# A minibinder for a DnaA/Hda family protein from Lactobacillaceae

Target sequence: MMNNDHLKMILVRGENYEFRERLINQAFDTGVTIVEVEQFMEDYEASQRGGQVGAQKFKDRYDDYDVLVIENLEQLAGNRAKLQEKLFDRVYARSHAGKLTVLSGNAAFIIAGESEEYLQMLSLGKNIFVG

Starting binder sequence: MKLRLEEVELYEDEDGELMVILIIKGDPTLKQILRIADVIEEIPGVRNAEYNVKKDGIVTVQFAVDDKKTAEEVVKKLQELLDDPEFQ

Backbone model:
Amino acid sequence: MMNNDHLKMILVRGENYEFRERLINQAFDTGVTIVEVEQFMEDYEASQRGGQVGAQKFKDRYDDYDVLVIENLEQLAGNRAKLQEKLFDRVYARSHAGKLTVLSGNAAFIIAGESEEYLQMLSLGKNIFVG
Amino acid sequence: MKLRLEEVELYEDEDGELMVILIIKGDPTLKQILRIADVIEEIPGVRNAEYNVKKDGIVTVQFAVDDKKTAEEVVKKLQELLDDPEFQ
Repeated sequence: MMNNDHLKMILVRGENYEFRERLINQAFDTGVTIVEVEQFMEDYEASQRGGQVGAQKFKDRYDDYDVLVIENLEQLAGNRAKLQEKLFDRVYARSHAGKLTVLSGNAAFIIAGESEEYLQMLSLGKNIFVG
Repeated sequence: MKLRLEEVELYEDEDGELMVILIIKGDPTLKQILRIADVIEEIPGVRNAEYNVKKDGIVTVQFAVDDKKTAEEVVKKLQELLDDPEFQ
């Protein structure tokens, strides 16, 4: 049985973007890659146009980052279940490889009713409110 | 700056649930906060831990506990971590 409650991920939540980024950057001297969630969505869409090769390049790229930070996660809110699931897939793969993913955004980015695995990830993750 | 457990408050909320507030000072890094969180959350009887990080380097931790002994165990384990020179 697969258990999602030990994923290597954290949520950093607060309205002040500059404070979130400062805290994150100070914690990780090297190896941090910050990707806006809108860029993640664009990269996923581009990967679909590349077939299996494109899809594999997308996975390899996102899984290879030492520490991956996804910023402004609230923009993935709402009726975006497929993209939510794709982000979950990357967090899961990275966690299995021992790599940390940081999900960062404002405090109100709880996503209701879209992707069950993504919502379970968010509910079980460590929540750090900054502020 | 050296991390310190500055305050421990134990109170009962309006539903009768036993709550703990911890004030930690010393401007901990996110890594240190995550280590602190691991120590607190692995103690049986701790529920619903929340971590609030302020720009002045103060972290407020709130959680529910089953009884006073659980709260005492959290404080003991946290102080052991804070006293560990490899952690500081």

All structures and binding outcomes here were computed, and none was measured experimentally.

## Helix 1 and the target surface around I10 and K126

Predicted affinity following the binder mutations L34I/K68E turned out higher, and this candidate became the running best. On helix 1, L34 had rested against target I10 and I128, whereas I34 kept only I10. Position 68, on helix 2, made no lasting target contact as either residue, and binder E41 lost its salt bridge to target K126. These contacts did not explain the gain, and neither mutation could be credited alone.

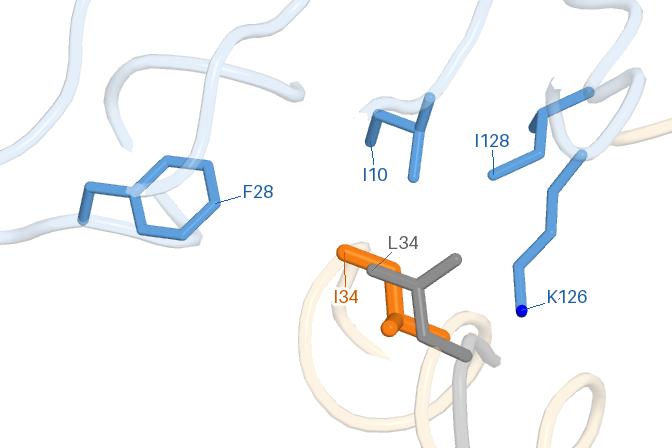
L34I beside target I10, F28, K126 and I128, with the old side chain gray, the new one orange and target residues blue. Dashes in these pictures mark polar contacts in a single prediction; a bond that most other predictions lack is treated as absent in the text.

For the binder carrying L30V, modelled association was strongly disfavored relative to the running best. In the starting design, L30 had reached from helix 1 into a hydrophobic patch formed by target I10, L23, I24, A27 and I128. With valine, the binder could not be placed reliably. The shorter, β-branched side chain probably could not fill that patch.

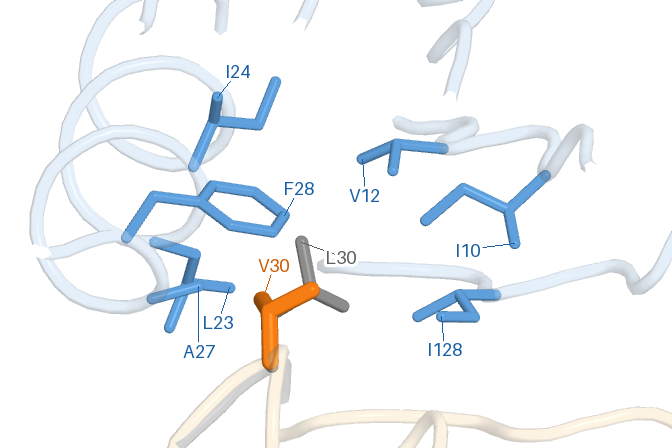
L30V among target I10, V12, L23, I24, A27, F28 and I128.

I34R was predicted to make the binder far less potent at binding the target. I34 had lain against target I10, and arginine left no dependable model of the complex. A long, charged side chain was presumably a poor match for this nonpolar surface.

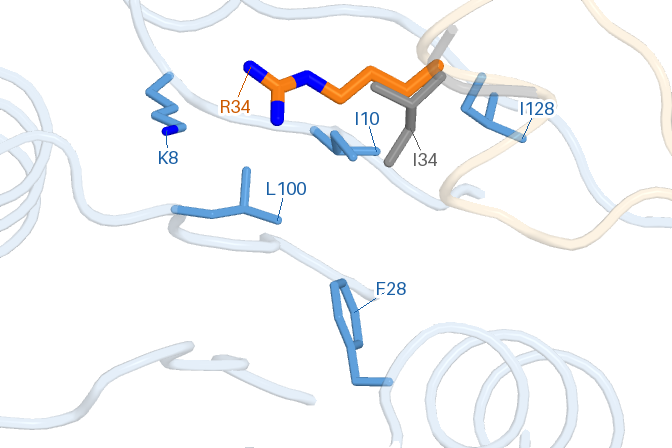
I34R near target K8, I10, F28, L100 and I128.

As far as predicted binding went, D38Q was highly detrimental. D38, further along helix 1, had formed a salt bridge with target K126, and with glutamine the binding mode became uncertain. An amide can accept a hydrogen bond from lysine but cannot balance its charge, which suggested that the carboxylate mattered.

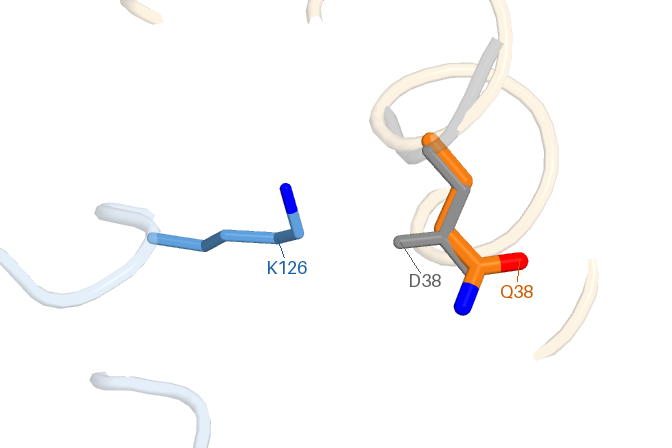
D38Q beside target K126.

Computed affinity after A37E/E41Y/K54V/K55T came out much lower. On helix 1, A37 had sat against target K126 while E41 grazed it. K54, on strand 3, had brushed target F19, and K55 in the next loop had leaned on that ring. No trustworthy complex emerged. Crowding near K126 or a shorter side chain beside F19 were plausible causes, but the mutations could not be separated.

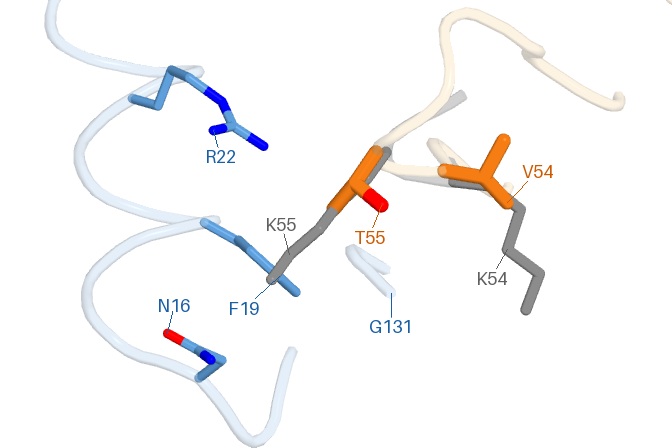
K55T and K54V near target N16, F19, R22 and G131.

## Strand 3 and the neighboring helix contacts

With E50V, modelled association was favored over the running best, and the mutation was carried forward. Both glutamate and valine at this strand 3 position lay against target F129. The likely advantage lay in the chemistry of the contact: valine offered the aromatic ring a wholly nonpolar partner, and its β-branching suits a strand.

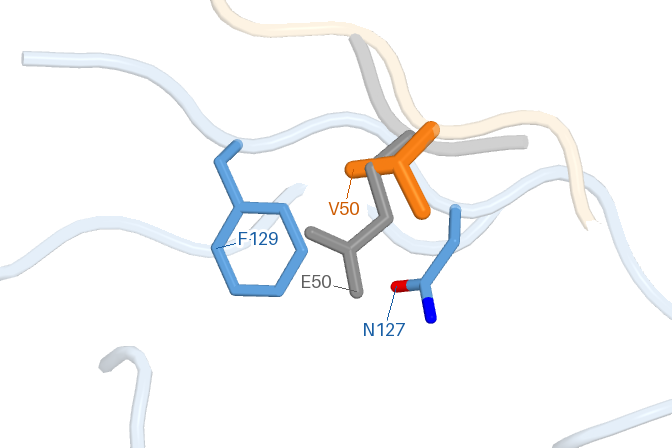
E50V beside target N127 and F129.

L30V, tried now with V50 in place, was expected to leave the binder far less potent. L30 had been touching target I10, I24 and A27, and valine again gave no reliable docking arrangement. The improved strand evidently did not make up for a shorter side chain in the hydrophobic patch.

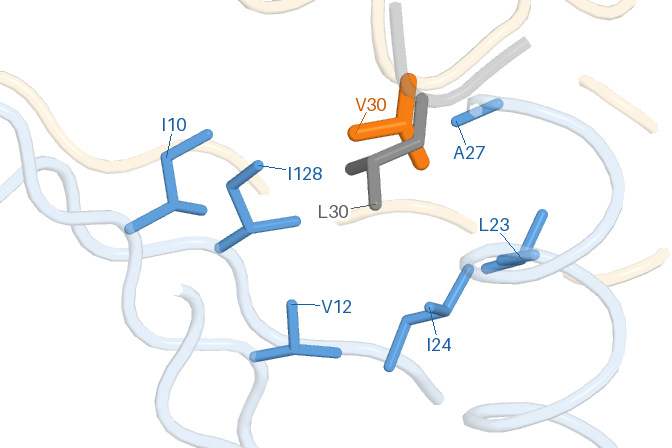
L30V surrounded by target I10, V12, L23, I24, A27 and I128.

For computed binding, D38N/Y51F/K54Q/K55R was very harmful. N38 made a hydrogen bond to target K126 in place of the salt bridge. On strand 3, Y51 had formed backbone hydrogen bonds with target N127 and F129 and lain against I128, but F51 retained only the pairing with F129. Q54 skimmed target F19 as lysine had, and R55 kept F19 while adding target N16.

Binder E41 regained its salt bridge to K126, yet that did not rescue the candidate. The result fitted a need for charge at position 38, although the looser contact at position 51 could equally have contributed.

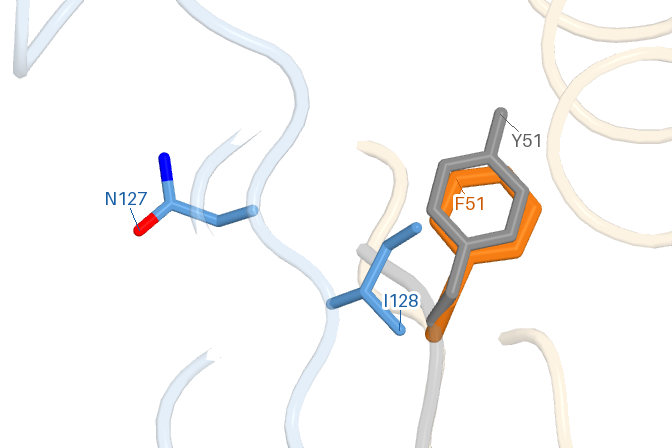
Y51F next to target N127 and I128.

Predicted affinity following E41R/V50A/K54A/K55R was lower. E41 had only brushed target H6 and K126. R41 hydrogen-bonded to the backbone of target L124 and G125, but brought its positive charge close to K126. A50 lost the contact with target F129, while A54 still grazed target F19 and R55 still rested on it. Charge repulsion and the uncovered F129 ring were both reasonable explanations, and neither was tested alone.

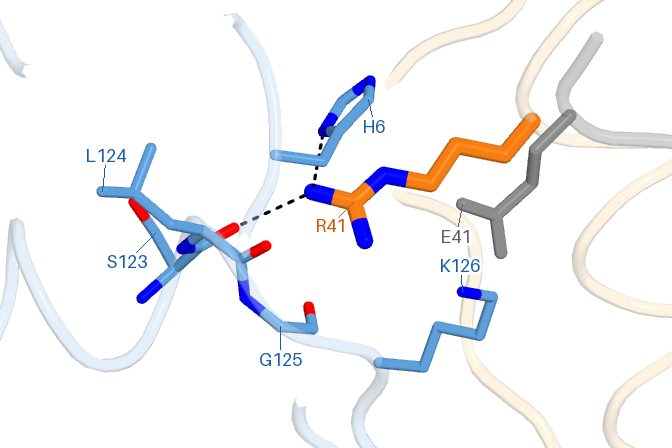
E41R near target H6, S123, L124, G125 and K126.

For the binder carrying V53I, computed association was favored, making it the new running best. V53 had paired through its backbone with target F129 and G131, with its side chain against V130. Isoleucine preserved all of this and also reached target I128, while binder L30 picked up contact with target L23. The extra methylene probably filled space in the hydrophobic interface without disturbing the strand pairing.

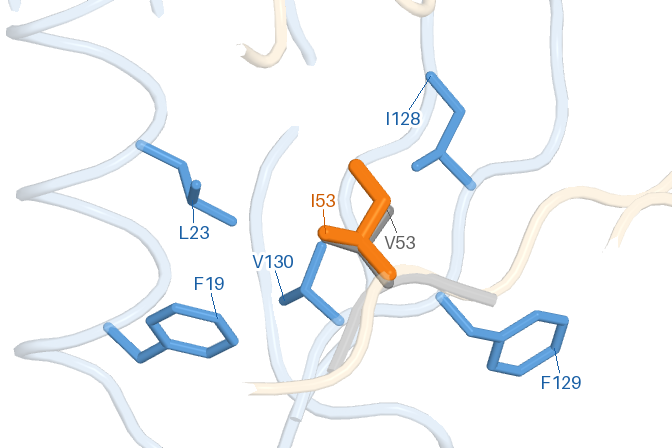
V53I among target F19, L23, I128, F129 and V130.

## The interface rim and the helix 1 face

E6D/I33V/A37G/N52D was predicted to render the binder more potent, and the whole set was kept. Position 6, on strand 1, stayed clear of the target. On helix 1, V33 gave up isoleucine's faint contact with target I128, and G37 only grazed target K126, where alanine had sat firmly. D52, on strand 3, brushed target F129 just as asparagine had.

Meanwhile, binder E41 formed its salt bridge with K126, and binder Y51 came to lie against the same lysine. Trimming the helix face may have let K126 settle among these partners, but the gain belonged to the mutations as a group.

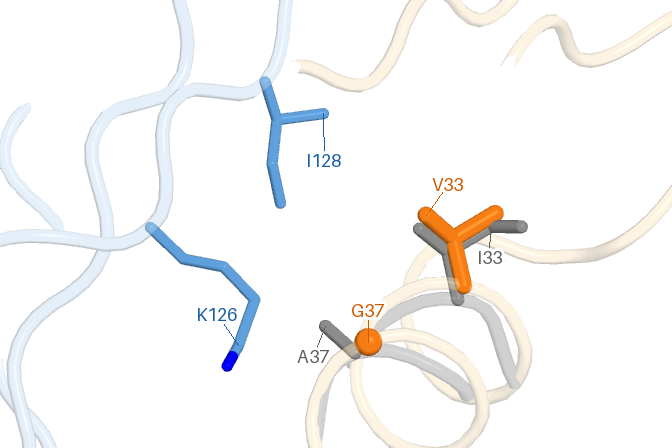
A37G and I33V near target K126 and I128.

In terms of modelled binding, R35Q was essentially neutral, and the running best kept R35. Neither arginine nor glutamine at this helix 1 position made a steady contact with the target, so removing the charge probably changed little at the interface.

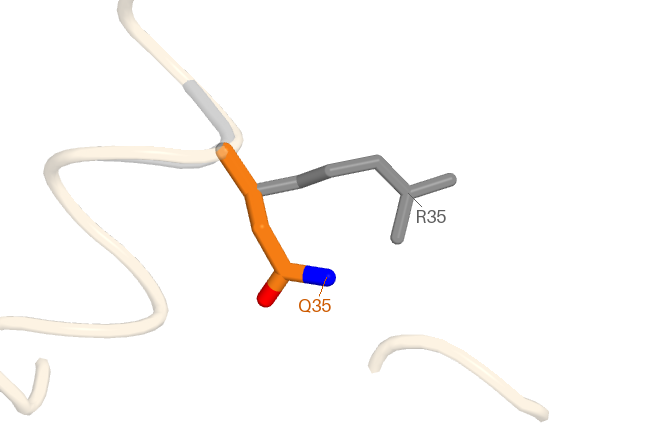
R35Q, with no target residue close enough to be drawn.

Computed affinity following K55P/D56T was about unchanged, and the pair was not adopted. In the loop after strand 3, proline lay against target F19 and G131 as lysine had, while position 56 stayed off the target as either residue. This suggested that the contact at position 55 relied on the side chain's carbon atoms rather than its charge.

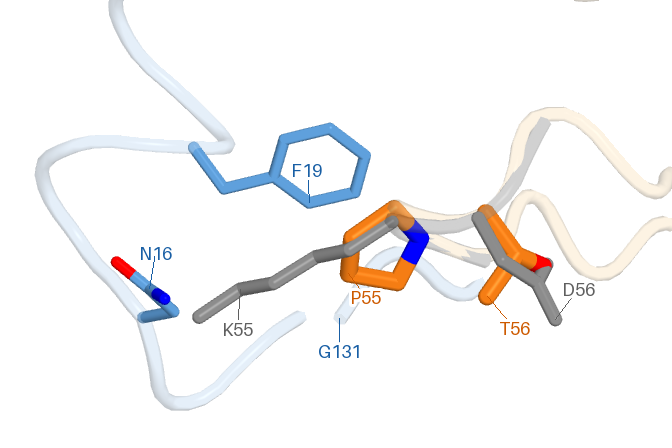
K55P and D56T near target N16, F19 and G131.

With L30I, predicted association was disfavored relative to the running best. Leucine had touched target L23, I24, A27 and I128. Isoleucine kept L23 and I24 and gained target V12, but lost A27 and I128, and neighboring binder K31 also came away from A27. Since these side chains are isomers, shape was the likely issue. Like valine, isoleucine branches close to the backbone, and its greater length may explain the milder penalty.

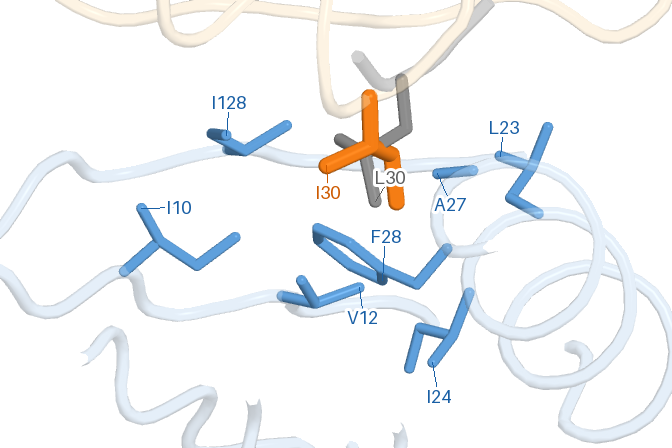
L30I among target I10, V12, L23, I24, A27, F28 and I128.

L30I/I34L/E41R/A49V was expected to make the binder much less potent. Beforehand, L30 had occupied the hydrophobic patch, I34 had touched target I10, E41 had been salt-bridged to target K126, and A49, in the loop before strand 3, had skimmed target N127. The altered binder could not be positioned with any certainty. L30I had already been unfavorable alone, and arginine facing K126 may have compounded it, but the individual contributions remained unresolved.

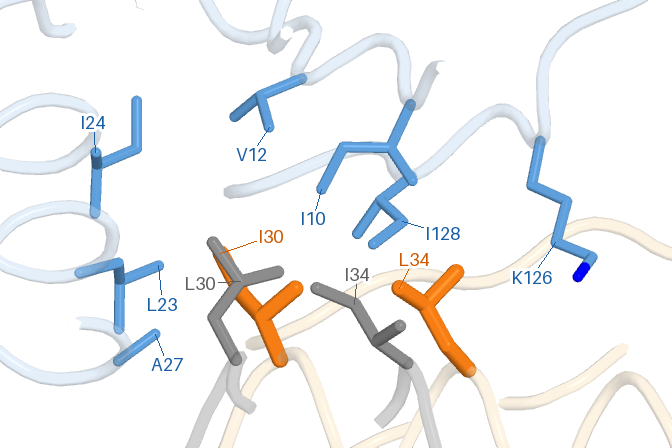
L30I and I34L near target I10, V12, L23, I24, A27, K126 and I128.

As far as predicted binding went, I43V made no real difference, and it was not retained. This loop position had no persistent target contact as either residue, consistent with a conservative change outside the interface.

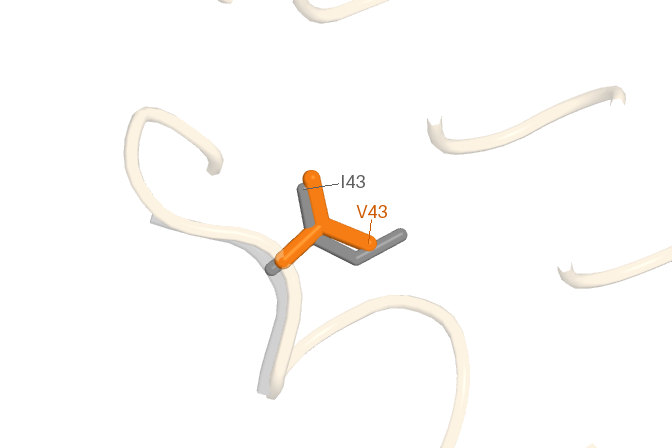
I43V, with no target residue near enough to be shown.

## What this target wants from a binder

The best design overall was the candidate that introduced E6D/I33V/A37G/N52D, on top of L34I/K68E, E50V and V53I. Its interface was modelled with confidence, and its predicted binding was far better than that of the starting design.

Final binder sequence: MKLRLDEVELYEDEDGELMVILIIKGDPTLKQVIRIGDVIEEIPGVRNAVYDIKKDGIVTVQFAVDDEKTAEEVVKKLQELLDDPEFQ

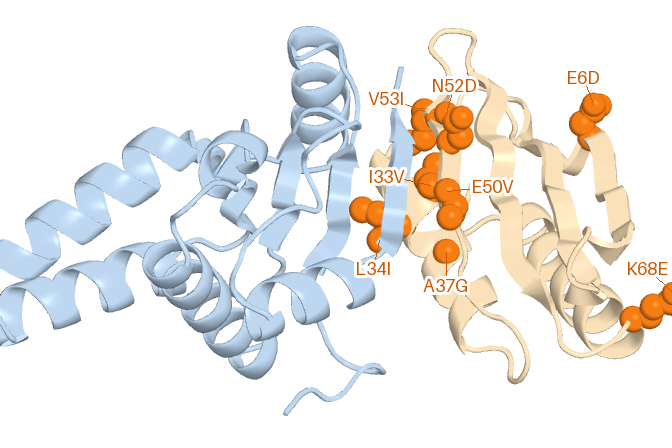
The whole final complex, with the target pale blue, the binder pale orange and side chains that differ from the start as orange spheres.

The predictions favored a binder that paired a strand with the target's N127–G131 segment and laid a helix across the adjacent hydrophobic patch. On the helix, binder position 30 wanted leucine against target L23, I24, A27 and I128, and position 34 suited an aliphatic side chain against target I10. Target K126 was best met by acidic D38, supported by E41. Small residues at binder positions 33 and 37 accompanied a gain, though they were never tested alone.

On the strand, binder Y51 and I53 carried the backbone pairing, with Y51 also contacting target K126 and I128. The models preferred valine at position 50 over target F129, and isoleucine at position 53 against target L23, I128 and V130. Either lysine or proline at position 55 covered target F19.

The clearest things to avoid, according to the predictions, were β-branched residues at binder position 30, arginine at 34 and loss of the negative charge at 38. Arginine at 41, close to target K126, was also suspect, although it appeared only alongside other mutations.